# Designing a minibinder against the fimbrial protein MyfA

The surface to be covered on MyfA, a fimbrial protein of Yersinia enterocolitica, is a patch of β-strands and neighbouring loops. It mixes aromatic and acidic side chains with backbone groups available for hydrogen bonding. The binder is an 81-residue miniprotein. Every structure and every effect on binding described here is predicted by computation rather than measured.

Target sequence: EPTVINSKDISATKTVKEGGSFSVEFKATENEIVSGKLDADTPAFHLVMSDSGEHKGWNVRPTGASEGGQMVSADGTRVDLHTNELSWDNDHWWIDDGSERVEATFFLAAGDEVKAGEYQFTGRVEEYVE

Starting binder: QRKKKTIFYFDVFIPYEDYKGSAEKKAAIRKKAKAELKKKAEARLEEELKKGVDKARLRYGNKLQGGIMQIRAQLTVTRLV

Computed backbone of the complex, before any changes:
């Protein structure tokens, strides 16, 4: 029987609206992450937020166990997520960007210690006009 | 009416090794940095108000890149022209 030495999990919200250009894609990145102290900023998730309609920006709000901006394993281990495409303030990421398409990569920071496990992130994407 | 938007940035840079730790430690670091940045942003806003301001928005955010935590205040000033 095969031995699992790495695993990835994803969680994303997909909103489907009646007739429109709004879409959100959220996926775990393809790279393998090996437990231990990370020697480099290490991608974990990628987010694409799109709308051809007029807007001013986006919020990405961690929800549930992920509040605080963390991915969380079943045993409760929490690892901070970071990104340099969005700004973190208090309880969410935001960006003032009216472009049709905004992408963000969420990564684990170099120097952080990461235990093996299956981690999940849950959140809500909000499009704003003011 | 025509509106013109101007953005000012104010930053505090902290090595990630000095930032990482408990949620309480990180929150305290951000609070201290935000207080410093707020003072700078408000001083700049006071100057901008003399030029006529339709609205102003102050937002905070932090990002991590290359082992450095950037804590930023972003002051956006809108004027009628």
């Amino acid at each position: 029987e095969p031995t699992v030495i790495n695993s990835k999990d994803i969680s994303a919200t997909k909103t489907v609206k009646e007739g429109g250009s709004f879409s959100v894609e959220f996926k775990a990145t393809e790279n393998e992450i090996v437990s231990g102290k990370l020697d480099a900023d290490t991608p974990a998730f990628h987010l694409v937020m799109s709308d051809s309609g007029e807007h001013k920006g986006w919020n990405v709000r961690p929800t549930g166990a992920s509040e605080g901006g963390q991915m969380v394993s079943a045993d409760g281990t929490r690892v901070d997520l970071h990104t340099n495409e969005l700004s973190w303030d208090n309880d969410h990421w935001w960006i003032d960007d009216g472009s049709e398409r905004v992408e963000a990569t969420f990564f684990l920071a170099a120097g952080d210690e990461v235990k093996a496990g299956e981690y999940q992130f849950t959140g809500r994407v909000e499009e704003y006009v003011e | 009416q025509r509106k013109k938007k101007t953005i000012f940035y104010f930053d505090v840079f902290i090595p990630y090794e000095d930032y990482k730790g408990s949620a309480e430690k990180k929150a305290a670091i951000r609070k201290k940095a935000k207080a410093e940045l707020k003072k700078k942003a408000e001083a700049r806003l006071e100057e901008e108000l003399k030029k006529g301001v339709d609205k102003a928005r102050l937002r905070y955010g932090n990002k991590l890149q290359g082992g450095i935590m950037q804590i930023r205040a972003q002051l956006t000033v809108t004027r009628l022209v």

In the starting model, the binder's second strand runs along target W88, W94 and D96, and the loop after it reaches target H82, F107 and A109. Lysines on the binder's first helix meet target D80 and D89, while binder Y16 and K20 contact the target loop from A109 to D112. Each candidate is made from the running best, initially the starting binder, and compared with it. Substitutions always refer to the binder.

## 1. N62K

With N62K, the candidate ranks about the same as the starting binder. Binder N62, in the second strand, rests against target W88 and shares a main-chain hydrogen bond with it. Lysine keeps both interactions, and binder Q65 gains a hydrogen bond to target N84. A bond between backbones needs no particular side chain, which may explain the tolerance. The substitution is not kept.

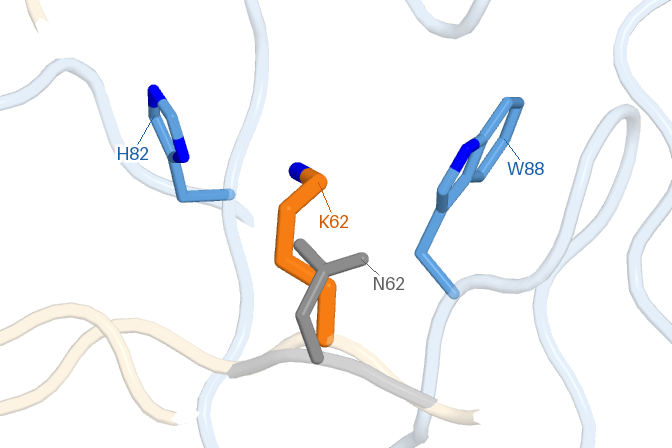
Binder substitution N62K near target H82 and W88, with the old side chain in gray, the new one in orange and target residues in blue. Dashes in these pictures mark polar contacts in a single prediction; some don't hold up in repeat predictions, and the text doesn't count them.

## 2. L64Y

L64Y ranks far worse. From the loop after the second strand, binder L64 nestles against target H82, F107 and A109. Tyrosine still touches H82 and A109 but loses F107. It also contacts target D41, hydrogen bonds to it and forms a backbone bond with target T83. Elsewhere, binder Y16 gains contact with target H82, while binder K20 and K63 lose their bonds to the target backbone at G111 and N84.

A likely reading is that this largely nonpolar site suits leucine, and that a longer, polar-tipped ring disturbs the fit by more than its new bonds repay. Leucine stays.

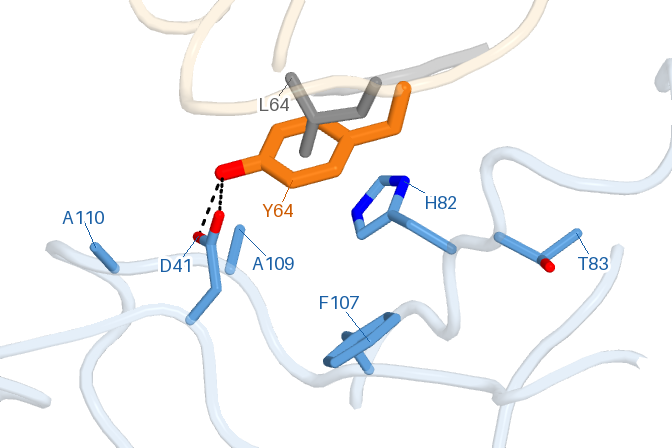
Binder substitution L64Y among target D41, H82, T83, F107, A109 and A110.

## 3. K34H

The ranking is essentially unchanged by K34H. On the first helix, binder K34 forms a salt bridge with target D89, which the shorter, mostly neutral histidine only grazes. Binder Y16 gains packing against target H82, and binder K20 loses its bond to target G111. The salt bridge seems to contribute little, as is common when water competes for both charges. The starting binder remains the running best.

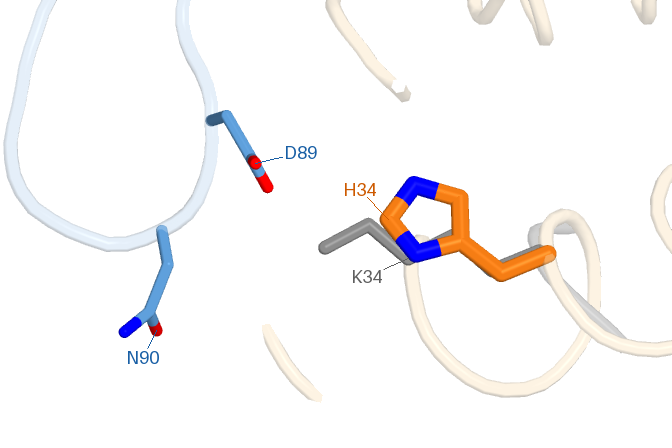
Binder substitution K34H beside target D89 and N90.

## 4. Q65L

Q65L ranks slightly better. The glutamine in this binder loop hardly reaches target N84, whereas leucine settles against it. Even a polar residue such as asparagine offers surface to pack against, and the closer fit plausibly accounts for the small gain. This candidate becomes the running best.

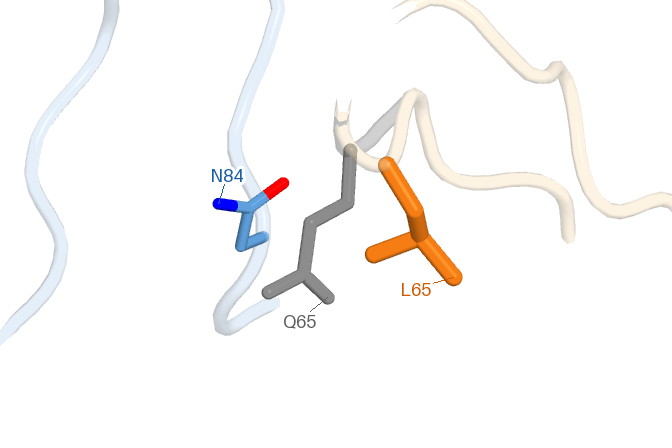
Binder substitution Q65L next to target N84.

## 5. K26R

The candidate carrying K26R ranks worse. Both lysine and arginine at this first-helix position form a salt bridge with target D80. Elsewhere, binder K34 gains a hydrogen bond to target N90, and binder R57 comes to lie against target K56. These contacts do not clearly explain the decline, though arginine's broader charged group may fit less comfortably. Conserving a charge does not guarantee conserving the rank, and the substitution is dropped.

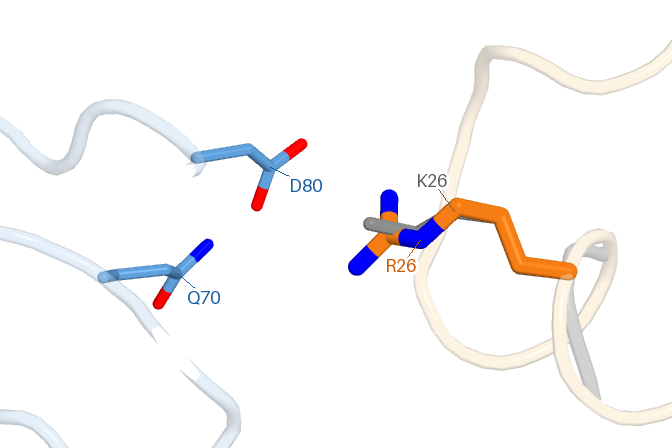
Binder substitution K26R with target Q70 and D80.

## 6. K5E

K5E leaves the design about level with the running best. Binder K5, in the first strand, has no lasting contact with the target, while glutamate forms a salt bridge with target K56. At the same time, the bridge from binder R57 to target D96 disappears. The gain and loss may cancel, or neither pair may matter much. K5 is retained.

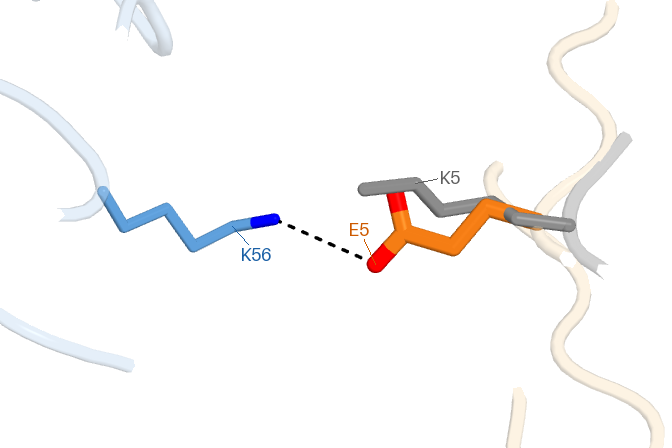
Binder substitution K5E near target K56.

## 7. K26R/R44F/N62T/I68D

Together, K26R/R44F/N62T/I68D rank worse. Binder R26 preserves the salt bridge to target D80. Binder T62 keeps the backbone bond to target W88 but gives up the packing that asparagine provides. Positions 44, in the first helix, and 68, in the third strand, make no persistent target contact before or after. Binder Q74 gains contact with target W94, and binder R57 loses its bridge to target D96.

K26R is a reasonable suspect because it ranks worse alone, but this candidate cannot separate the substitutions. The set is discarded.

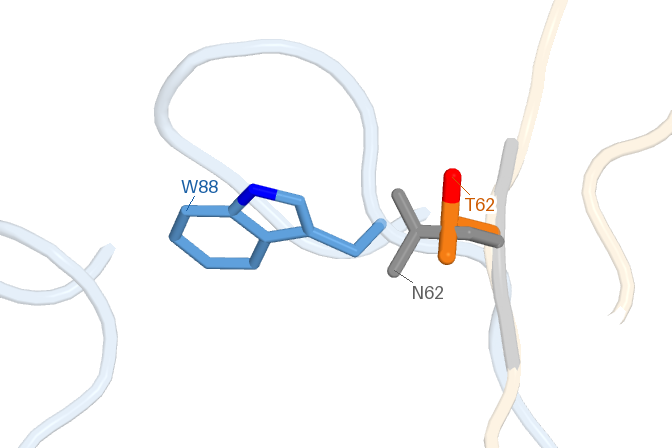
Binder substitution N62T, one of this candidate's changes, beside target W88.

## 8. K4E/K26R/N62T/L65P

The combination K4E/K26R/N62T/L65P ranks slightly better. Binder position 4, in the first strand, has no stable target partner as either residue. R26 again pairs with target D80, and T62 again holds the backbone bond to target W88 without the packing. Proline at 65 only brushes target N84, where leucine sits snugly, but neighbouring binder L64 gains a backbone hydrogen bond to N84 while losing contact with target A109.

Proline restricts the backbone and might hold this loop in a useful shape. No variant isolates it, however, so the gain belongs to the group. The whole set, including K26R, passes into the new running best.

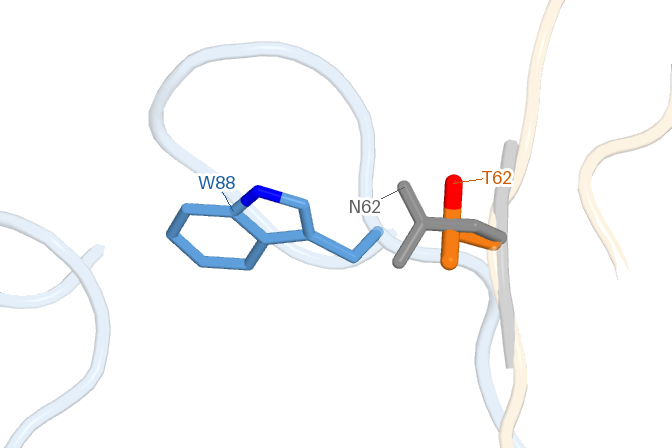
Binder substitution N62T in this combination, shown with target W88.

## 9. Y60F

Y60F makes no appreciable difference to the ranking. Binder Y60, in the second strand, has a backbone hydrogen bond to target W94, and phenylalanine preserves it, so the hydroxyl appears dispensable. The bridge between binder R57 and target D96 is again lost without an evident cost. The running best keeps tyrosine.

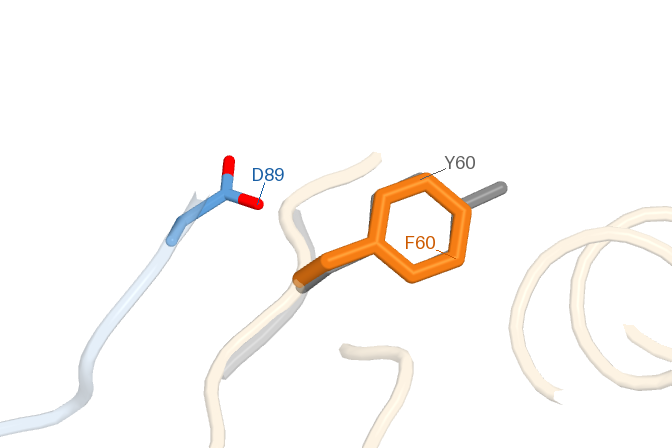
Binder substitution Y60F near target D89.

## 10. K38E

With K38E, the design ranks on a par with the running best. Neither residue at this first-helix position engages the target consistently, which probably explains why reversing the charge matters so little. Elsewhere, binder R57 gains a salt bridge to target E130, and binder K5 approaches the similarly charged target K56. The substitution is not carried forward.

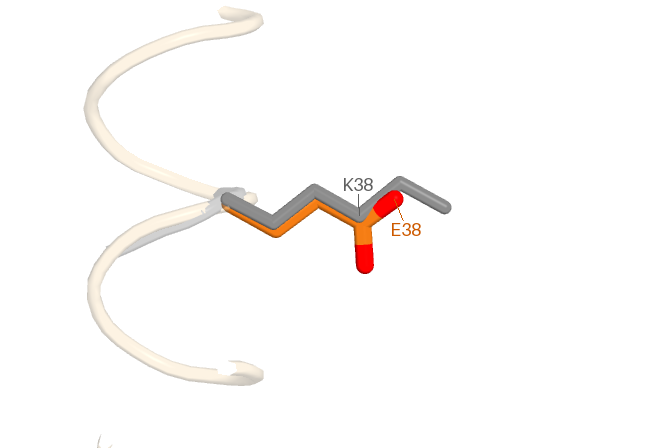
Binder substitution K38E, with no target residue close enough to be drawn.

## 11. R26Q

R26Q ranks better. The salt bridge from binder R26 to target D80 gives way to a hydrogen bond from neutral glutamine. The improvement comes even though binder K20 loses a salt bridge to target D112 and binder K5 moves near the positive target K56.

One interpretation is that glutamine satisfies D80 with less bulk and a smaller cost for shedding water. This agrees with arginine also ranking below the slimmer lysine, although glutamine and lysine are not compared directly. The candidate becomes the running best.

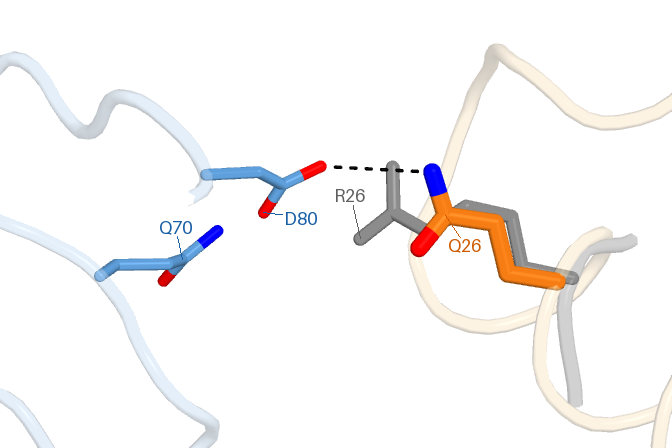
Binder substitution R26Q with target Q70 and D80.

## 12. R59Y

The R59Y candidate ranks far worse. Binder R59, in the second strand, lies against target W94, forms a salt bridge with target D96 and hydrogen bonds to target Y128. Arginine suits such a site because its flat, positive end can meet an aromatic ring and an acid at once. With tyrosine, the binder's placement is too uncertain for new contacts to be described. The result suggests that R59 anchors the interface, and it is retained.

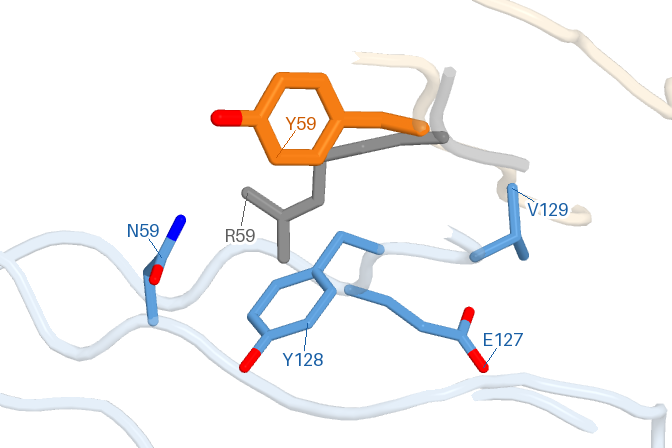
Binder substitution R59Y, with the old binder laid onto the new pose, near target N59, E127, Y128 and V129.

## 13. Q74H

Q74H ranks much like the running best. On the third strand, binder Q74 makes only glancing contact with target W94 and D96. Histidine sits against W94, and binder K34 gains a hydrogen bond to target N90. The added contacts bring no clear benefit, perhaps because binder R59 already engages that tryptophan. Glutamine stays.

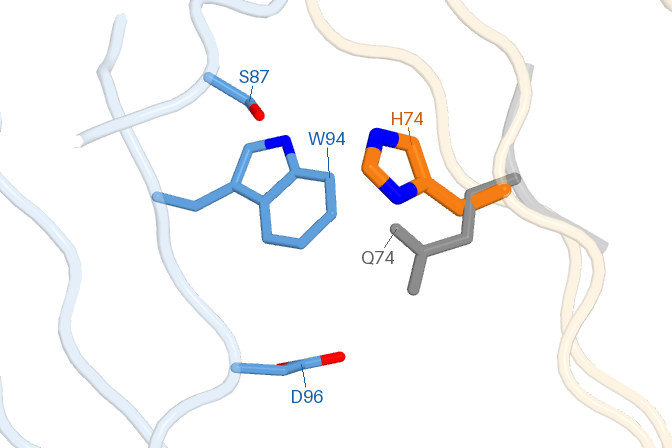
Binder substitution Q74H near target S87, W94 and D96.

## 14. F13Y/Q26R/Y60F/T62N

With F13Y/Q26R/Y60F/T62N, the design ranks far worse. Binder position 13, in the first strand, remains without a regular target contact. R26 replaces glutamine's hydrogen bond with salt bridges to target D80 and D112, and presses against target H82. Binder F60 and N62 keep the backbone bonds to target W94 and W88, and F60 adds packing against target D89. Binder Y16 shifts from target A109 to A110 and loses its hydrogen bond to D112, while binder K5 leaves the vicinity of target K56.

Arginine may be competing with Y16 for D112, but the size of the decline cannot be assigned to any single substitution. None is kept.

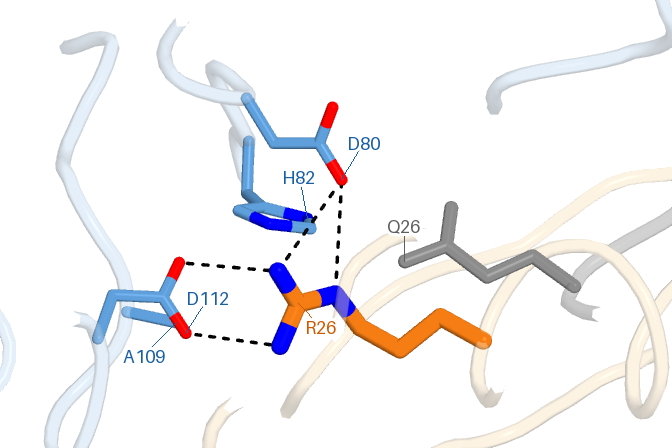
Binder substitution Q26R among target D80, H82, A109 and D112.

## The final design and what MyfA wants from a binder

The overall best is candidate 11, which carries K4E/K26Q/N62T/Q65P relative to the start. It ranks far better than the starting binder, and its interface is predicted with confidence.

Final binder: QRKEKTIFYFDVFIPYEDYKGSAEKQAAIRKKAKAELKKKAEARLEEELKKGVDKARLRYGTKLPGGIMQIRAQLTVTRLV

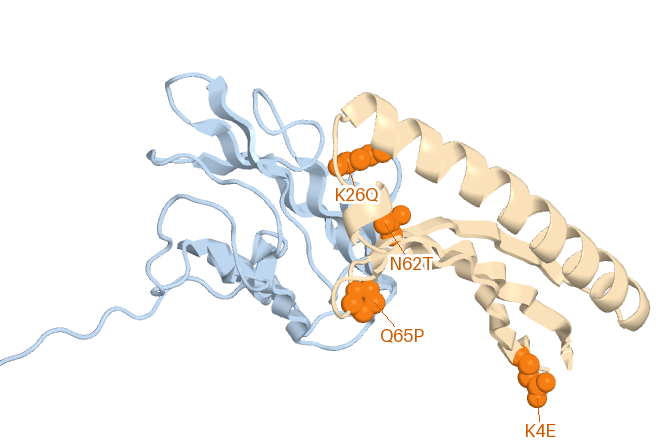
The final complex, with the target in pale blue, the binder in pale orange and side chains that differ from the start as orange spheres.

The predictions favor an interface carried by the binder's second strand and the loop that follows. Position 59 calls for arginine against target W94, D96 and Y128, and position 64 for a compact hydrophobic side chain, here leucine, against target H82 and F107. Binder positions 60 and 62 bond through the backbone and tolerate the single substitutions tried. At 65, leucine helps slightly, and proline is supported only as part of a group. At 26, facing target D80, neutral, polar glutamine is preferred to arginine. Binder Y16 and K63 also contact the target, but their importance is untested.

The changes to avoid are tyrosine at 59 or 64 and arginine at 26. Altering the charge at binder positions 5, 34 or 38 achieves little. Although this surface is acidic, predicted binding appears to depend more on preserving the fit at 59 and 64 than on adding salt bridges.